The starting design was a nanobody of 126 residues, directed against chloroplast translation initiation factor IF-1 from Chlorophyceae. It had no reliably predicted position on this target.

Target sequence: MNQLKKSFSPTEGKKDQNNLINDPQKNKQKKQKKLVDMEGLVTHNLSNGKFRLKLENGVEVIGHLSGKIRQNRIKIVVGDKVTVELSPYDLTKGRITYRHR

Starting nanobody: QVQLQESGGGLVQAGGSLRLSCAASGSISSFWLMGWYRQAPGKEREFVAGIFSNGRTDYADSVKGRFTISRDNAKNTVYLQMNSLKPEDTAVYYCAVHNLEPVGGGSYRFRVLIYWGQGTQVTVSS

Predicted structure:
């Protein structure tokens, strides 16, 4: 769900303990969303880019194709092993981000 | 390491009730899901019920309305109250704990480590 910006600019604040109290750049590190990666097996094609998946922990979820999977024209079929990106708060749905051979 | 001790299985007549308990001990540093799975002979292990670290619960369709999961936070123990039992509920029931482990040292991506109990038999006779 949440993206991580890959910026390599240093989070340059002044490095004085007292000066950091007035520096709002400490708030830039507030993307606290957890993303859980799991592998799963495609068990059903549900159409419209949705699939039923059995995750490696045995939980069944509905996976939808990521934009990258669609953009690269990767075909997902029953029996494929995939990587699924999950939110800890919504175990019933995930995003298929990679097809393993 | 996490150790899980299940109890409460047994033989019961259809329509009856059982309550399963799973006590977790050891280092549970960042659990994501505690719950119950079951495996009937000749079938694959299936999810039954779970309680997430934020308190949300989830149930397999086949048990909704009959089973209730709960957790005692102080004891790291989960319970599965099973009411209106049916012969198709016959299975070995496994407790499981899903812990999150950071990937690559970061704090935003995780993988799941799963710890399993030994299982407890539930048999529902007609």
């Amino acid at each position: 769900m949440n993206q991580l910006k890959k910026s390599f600019s240093p989070t340059e604040g002044k490095k004085d303990q007292n000066n950091l109290i007035n520096d709002p750049q400490k708030n830039k590190q507030k993307k606290q969303k957890k993303l859980v990666d799991m592998e799963g097996l495609v068990t059903h094609n549900l159409s419209n880019g949705k699939f039923r998946l059995k995750l490696e922990n045995g939980v069944e979820v509905i996976g939808h194709l990521s934009g990258k999977i669609r953009q690269n024209r990767i075909k997902i079929v029953v029996g494929d092993k995939v990587t699924v990106e999950l939110s800890p708060y919504d175990l019933t749905k995930g995003r298929i981000t990679y097809r393993h051979r | 390491q996490v150790q899980l001790q299940e109890s409460g299985g047994g033989l019961v007549q259809a329509g009856g009730s059982l309550r399963l308990s799973c006590a977790a001990s050891g280092s549970i540093s960042s659990f994501w899901l505690m719950g119950w799975y079951r495996q009937a002979p000749g079938k694959e292990r299936e999810f039954v019920a779970g309680i997430f670290s934020n308190g949300r619960t989830d149930y397999a369709d086949s048990v909704k309305g009959r089973f209730t999961i709960s957790r005692d936070n102080a004891k790291n123990t989960v319970y599965l109250q099973m009411n209106s039992l049916k012969p198709e509920d016959t299975a070995v029931y496994y407790c499981a704990v899903h812990n999150l482990e950071p990937v690559g040292g970061g704090s935003y991506r995780f993988r799941v480590l799963i710890y399993w109990g030994q299982g407890t038999q539930v048999t529902v006779s007609s």

All structures were modelled, and each mutation's effect on binding was computed rather than measured. Residues are numbered sequentially along each chain, without an antibody numbering scheme. Each design was made from, and compared with, the current lead, initially the starting nanobody.

## Design 1: W32R

W32R replaced a large aromatic side chain in CDR1, which had no established contacts, with a flexible, positive one. The mutation was predicted to be harmful and was dropped. Placement remained uncertain, so contacts offered no explanation.

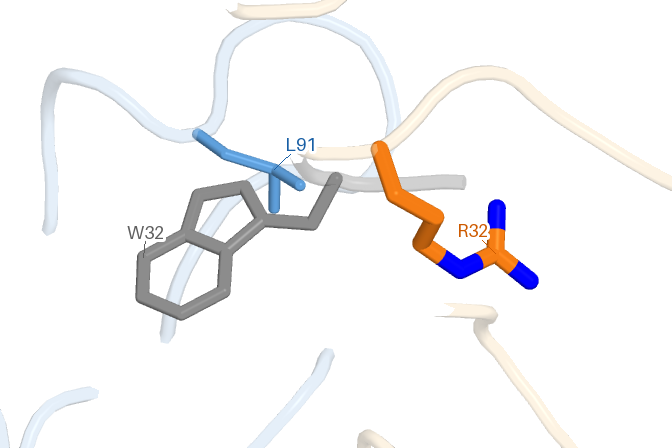
W32R near target Leu91, with the old side chain gray, the new one orange and target residues blue. In every panel, a dashed line is a polar contact in that particular model; a bond that most other predictions lack is treated as absent in the text.

## Design 2: I114L

I114L moved the branch point of a hydrophobic CDR3 side chain, also without known partners. This design came out behind in the prediction. It too lacked a dependable binding position, leaving the cause unknown.

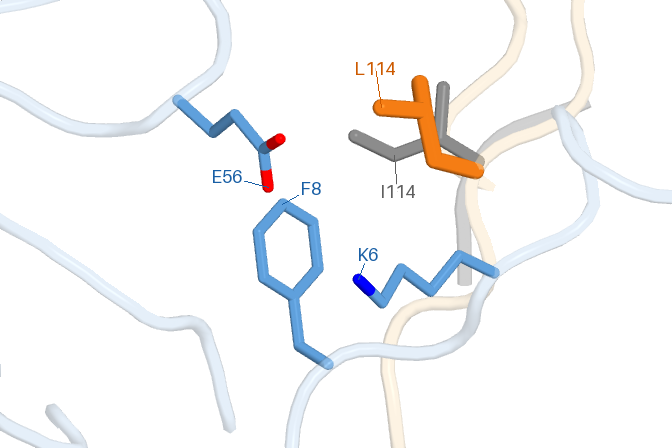
I114L with target Lys6, Phe8 and Glu56.

## Design 3: D58N

D58N neutralized Asp58 in CDR2, whose contacts were likewise undefined. The result was expected to be a stronger binder and became the current lead. A defined complex emerged, with Asn58 hydrogen-bonded to the backbone of target Glu60. The amide can donate hydrogen bonds, which a carboxylate cannot, and probably also avoided repulsion from the glutamate.

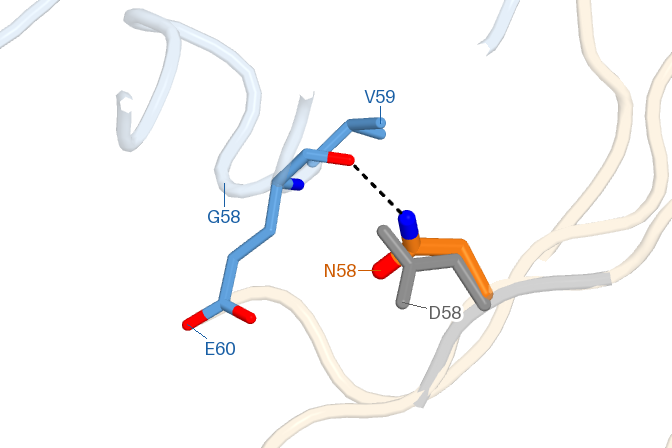
D58N with target Gly58, Val59 and Glu60.

## Design 4: R109K

Arg109 in CDR3 lay against target Leu35 and formed salt bridges with Asp37 and Glu85. R109K was predicted to be harmless but no improvement, so arginine stayed. The nanobody shifted, and lysine kept only the bridge to Asp37. A positive charge facing this acidic patch apparently sufficed.

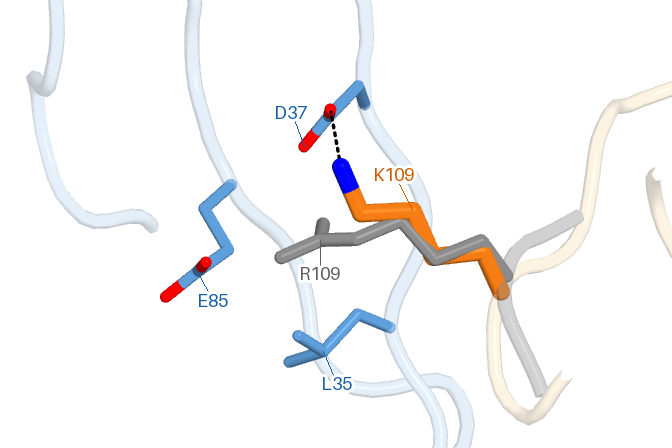
R109K with target Leu35, Asp37 and Glu85.

## Design 5: F52I

F52I shrank a CDR2 side chain that rested on target Val59 and Leu91. The design came out far ahead in the prediction and took over as the current lead. In an altered orientation, Ile52 touched Tyr89 and Leu91, while the nanobody's Trp32 left target Leu86. The smaller, still hydrophobic residue may have fitted better against the loop bearing Tyr89 and Leu91.

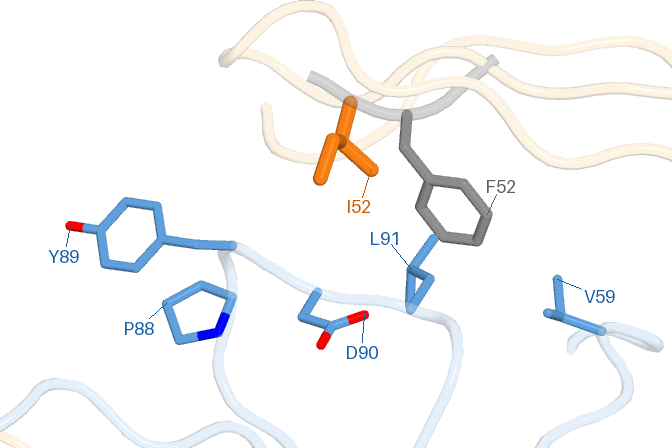
F52I with target Val59 and the stretch from Pro88 to Leu91.

## Design 6: H98Q

His98 in CDR3 both packed against and hydrogen-bonded to target Asn57. With H98Q, the nanobody was expected to be a much weaker binder, and histidine was retained. The model no longer settled on a binding position. Glutamine can also form hydrogen bonds, so the rigid ring may have supplied a geometry that a flexible amide could not.

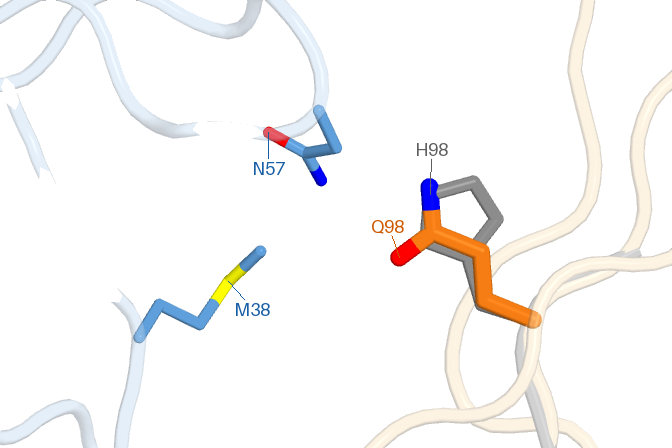
H98Q with target Met38 and Asn57.

## Design 7: L100F and V112E

In CDR3, L100F enlarged a residue touching target Val36, and V112E charged one touching Met38. The pair was predicted to be very harmful and was discarded. No reliable complex remained. Crowding by the ring or a charge against a nonpolar surface could have been responsible, but the two were not tested separately.

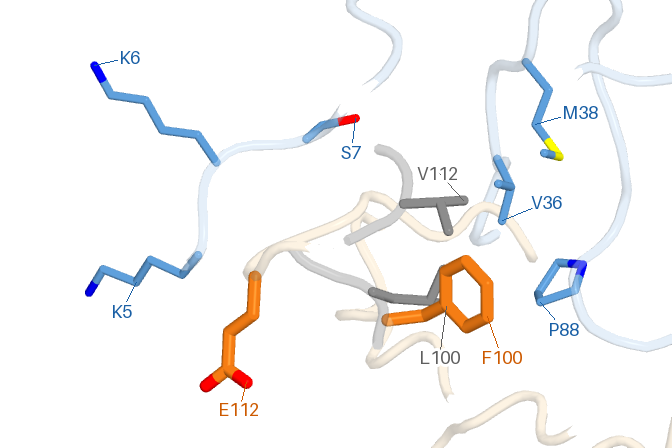
L100F and V112E with target residues including Val36, Met38 and Pro88.

## Design 8: L113I

L113I altered the branching of a CDR3 residue with no persistent target contact. The design fell far behind in the prediction, and its placement became uncertain. Interface contacts did not explain this, although branching nearer the backbone might have disturbed the shape of CDR3.

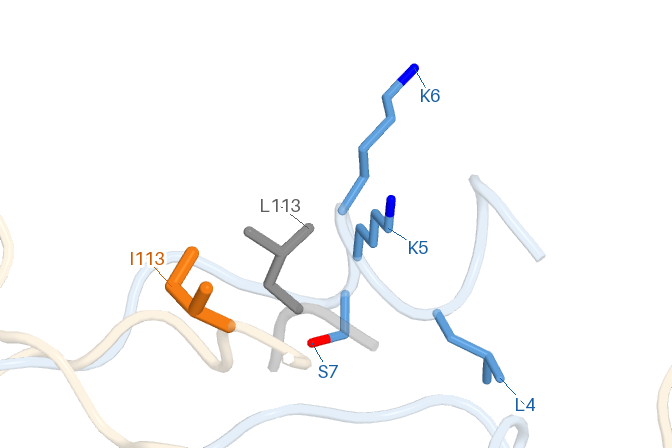
L113I with target Leu4, Lys5, Lys6 and Ser7.

## Design 9: L33M and V103R

L33M changed a CDR1 residue resting on target Leu91, while V103R changed a CDR3 residue with no lasting partner. Together they were predicted to be helpful, and both entered the current lead.

Met33 reached Val59 as well as Leu91, and Arg103 formed a salt bridge with target Asp37. As the nanobody moved, its Asn58 gained packing on Val59 and hydrogen bonds to the backbone of Glu60 and Leu91, while its Trp32 left Met38. Broader hydrophobic contact and charge pairing were both plausible causes, and neither mutation could be credited alone.

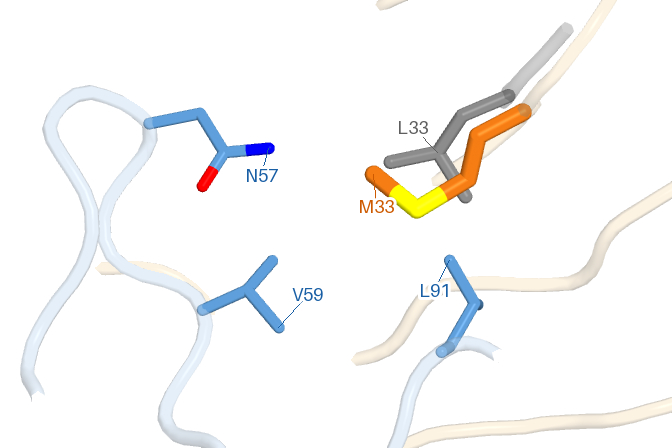
L33M with target Asn57, Val59 and Leu91.

## Design 10: Y108N and R111E

Tyr108 in CDR3 lay against target Gln32 and shared a backbone hydrogen bond with Leu35, while Arg111 only grazed Asp37. Combining Y108N with R111E gave what was expected to be a far weaker binder, and neither was kept. The complex lost its defined arrangement. A negative charge near Asp37 may have been repelled, though the asparagine could also have contributed.

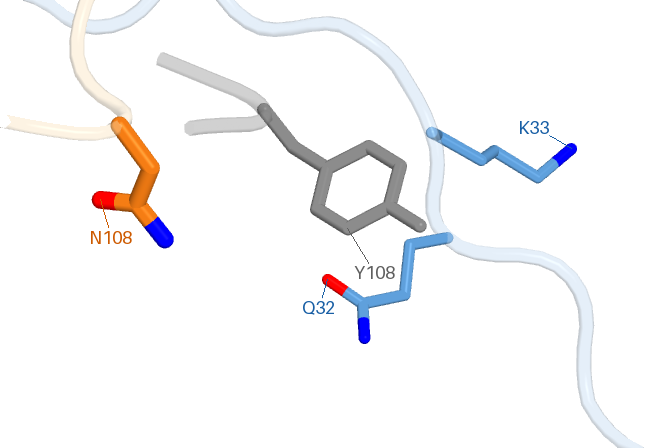
Y108N with target Gln32 and Lys33.

## Design 11: Y108G

Y108G removed the side chain that touched target Gln32. This design came out about level in the prediction, leaving the current lead unchanged. Gly108 lost that packing but preserved the backbone hydrogen bond to Leu35. The ring thus seemed dispensable, which cast suspicion on R111E in the preceding design without proving it responsible.

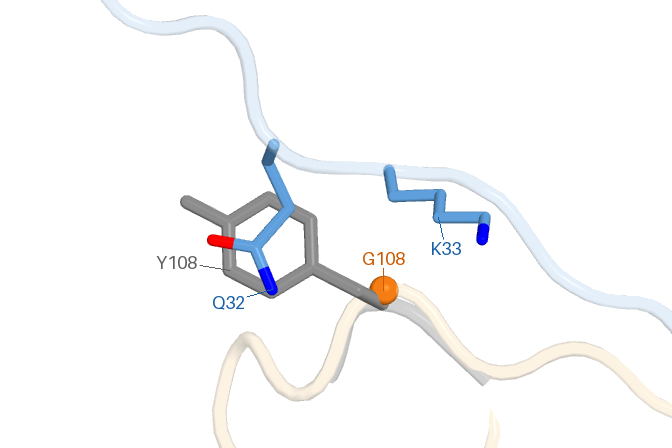
Y108G with target Gln32 and Lys33.

## Design 12: Y108L

Y108L put a branched aliphatic group in place of the same ring beside target Gln32. It was predicted to be harmful and was set aside. Leu108 touched Gln32 and Lys33 and kept the bond to Leu35, but the nanobody shifted.

Its Trp32 lost a hydrogen bond to the backbone of target Pro88, and framework Tyr37 lost its hold on Asn57. New packing on target Leu86, Val59 and Thr92 apparently did not compensate. Since glycine was tolerated, this displacement was a likelier cause than the missing ring.

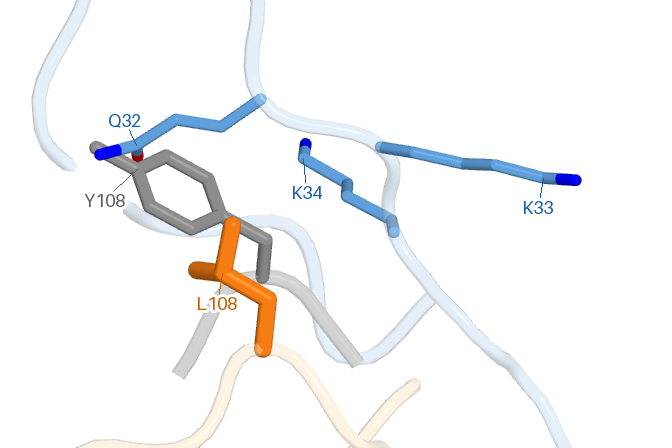
Y108L with target Gln32, Lys33 and Lys34.

## Design 13: N58D

N58D restored the original aspartate where Asn58 now touched target Val59 and Leu91 and hydrogen-bonded to the backbone of Glu60 and Leu91. The reversal was expected to make a much weaker binder and was rejected. Placement became unreliable again, supporting the inference that this site suited a neutral hydrogen-bond donor better than an acid.

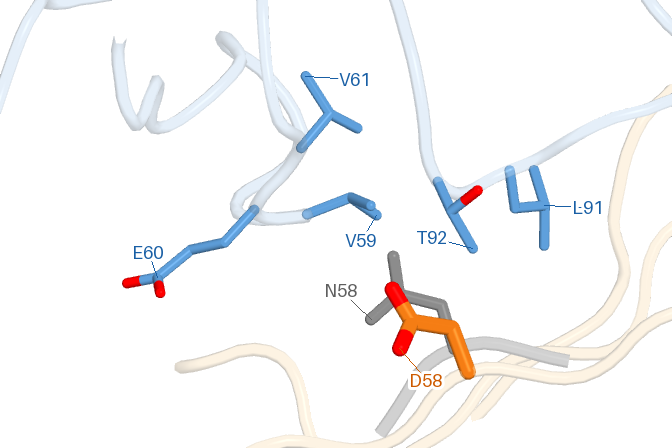
N58D with target Val59, Glu60, Val61, Leu91 and Thr92.

## Design 14: N58W and F110Y

N58W put a bulky ring at that same hydrogen-bonding site. F110Y added a hydroxyl to Phe110 in CDR3, which lay on target Lys34 and paired backbone to backbone with Leu35 and Asp37. The combination came out behind in the prediction and was not adopted.

Tyr110 preserved its contacts, whereas Trp58 touched Val59 and Leu91 without either hydrogen bond. In the shifted complex, the nanobody's Arg56 gained a salt bridge to Asp90 and its Ile52 left Leu91. The lost hydrogen bonds were a likely cost, although neither mutation was isolated.

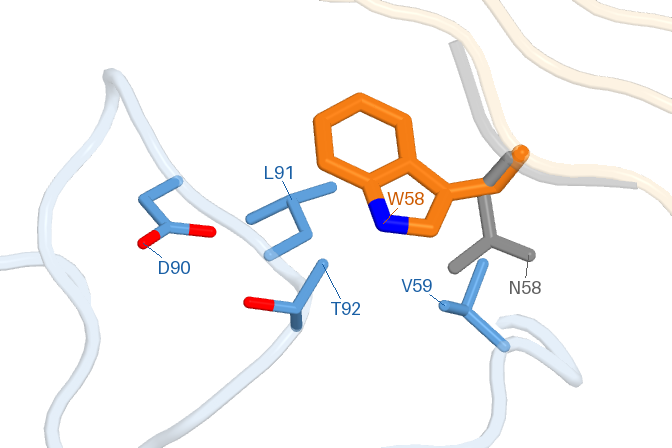
N58W with target Val59, Asp90, Leu91 and Thr92.

## Design 15: R109I

R109I removed the charge that bridged to target Asp37 and Glu85. It was predicted to be severely harmful, and arginine stayed. No dependable binding position survived. Given that lysine had been tolerated, this site probably needed a long, positive side chain.

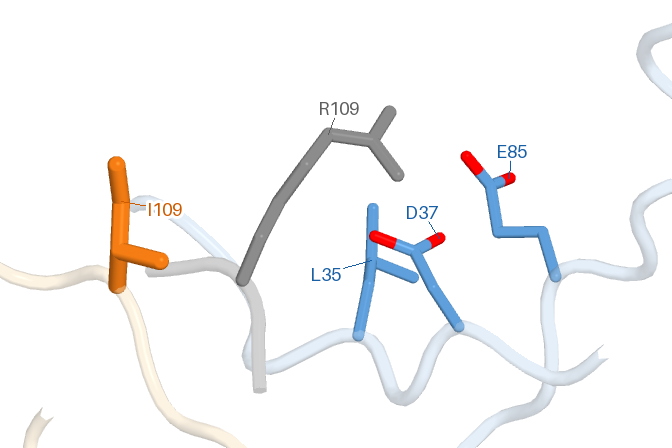
R109I with target Leu35, Asp37 and Glu85.

## Design 16: F110R

F110R introduced a positive charge where Phe110 rested on target Lys34 and paired with the backbone of Leu35 and Asp37. This design finished far behind in the prediction and was dropped. Arg110 kept only the bond to Leu35.

The nanobody moved, losing the bonds from its Asn58 to Glu60, Arg103 to Asp37 and Tyr108 to Leu35, although its Trp32 regained Met38. An aromatic ring can lie along lysine's hydrocarbon stem, whereas arginine was probably repelled, loosening the pairing with the target strand.

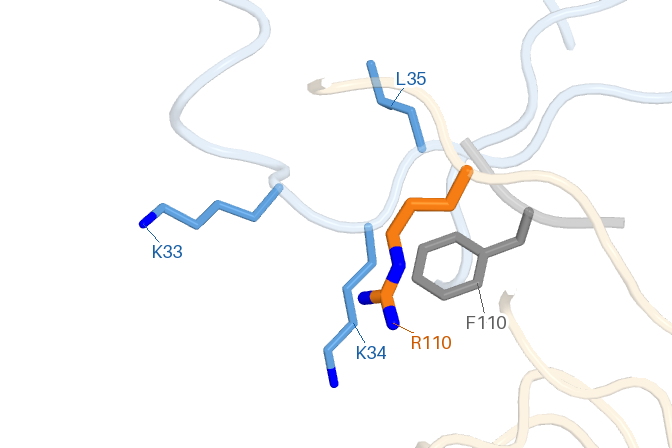
F110R with target Lys33, Lys34 and Leu35.

## Design 17: W32S

Trp32 in CDR1 covered target Val36, Pro88 and Leu91 and hydrogen-bonded to the backbone of Pro88. After W32S, the nanobody was expected to be a far weaker binder, so tryptophan was kept. The model could no longer place it reliably. Serine was presumably too small and polar to cover this hydrophobic patch.

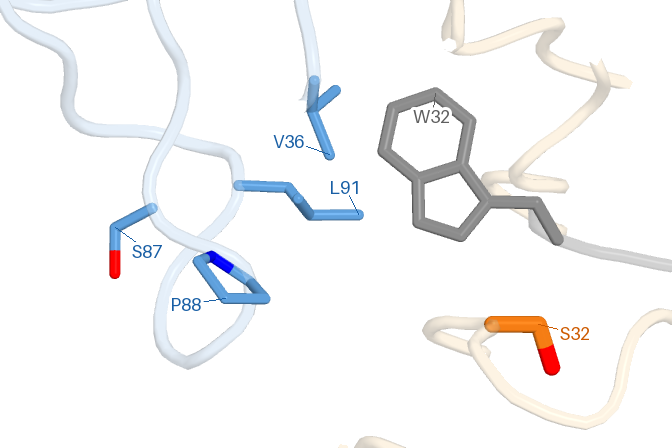
W32S with target Val36, Ser87, Pro88 and Leu91.

## Design 18: V112P

V112P constrained the CDR3 backbone at a residue touching target Met38. The mutation was predicted to be helpful and was carried forward. Pro112 remained against Met38, which the nanobody's Trp32 now also reached, while its His98 lost packing on Asn57 but kept the hydrogen bond. Proline may have steadied the loop while preserving a small nonpolar contact.

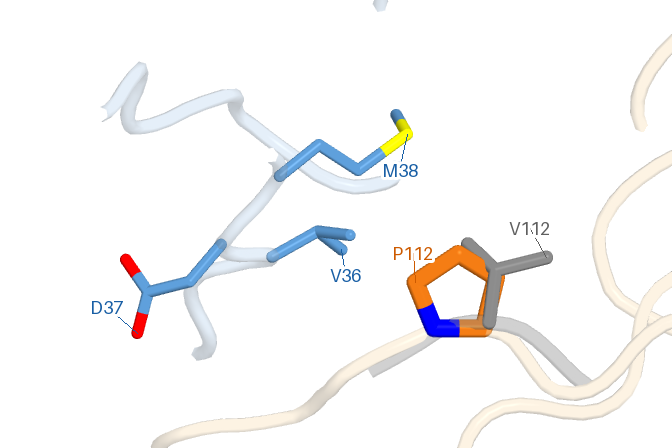
V112P with target Val36, Asp37 and Met38.

## The resulting nanobody

Design 18 was the best overall, carrying L33M, F52I, D58N, V103R and V112P. It was expected to be a far stronger binder than the starting design, and its interface was predicted with confidence.

Final sequence: QVQLQESGGGLVQAGGSLRLSCAASGSISSFWMMGWYRQAPGKEREFVAGIISNGRTNYADSVKGRFTISRDNAKNTVYLQMNSLKPEDTAVYYCAVHNLEPRGGGSYRFRPLIYWGQGTQVTVSS

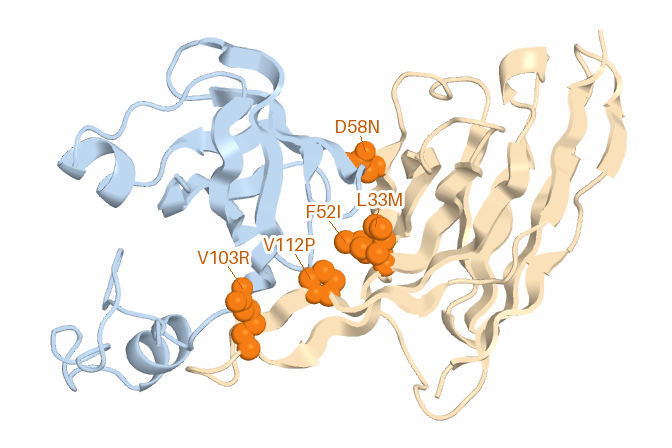
The final complex, with the target pale blue, the nanobody pale orange and side chains differing from the start as orange spheres.

## What the target wants from a binder

The predictions favored covering the target's hydrophobic Val36, Met38, Val59, Pro88 and Leu91 with side chains of fitting size. On the nanobody, this meant a large aromatic at 32, a compact hydrophobe such as isoleucine at 52 and proline at 112. Met33 and Leu100 added to this coverage, though neither position was tested alone.

They also favored pairing CDR3 with the backbone of target Leu35 and Asp37 through nanobody positions 108 and 110. An aromatic at 110 suited target Lys34, whereas 108 could do without a side chain. The acidic Asp37 and Glu85 called for arginine or lysine at 109, with Arg103 also lying against Asp37 in the final model.

The preferred polar partners were Asn58 for the backbone of target Glu60 and Leu91, and His98 for target Asn57. The nanobody's Tyr37, Phe47, Asn54, Arg56 and Asp61 made further contacts but were never varied.

The predictions argued against an acid at 58, a positive charge at 110, a hydrophobe in place of the charge at 109, and serine or arginine at 32. Acids at 111 and 112 were suspect, but appeared only in paired mutations. Even conservative changes warranted caution, since H98Q and L113I were each predicted to weaken binding greatly.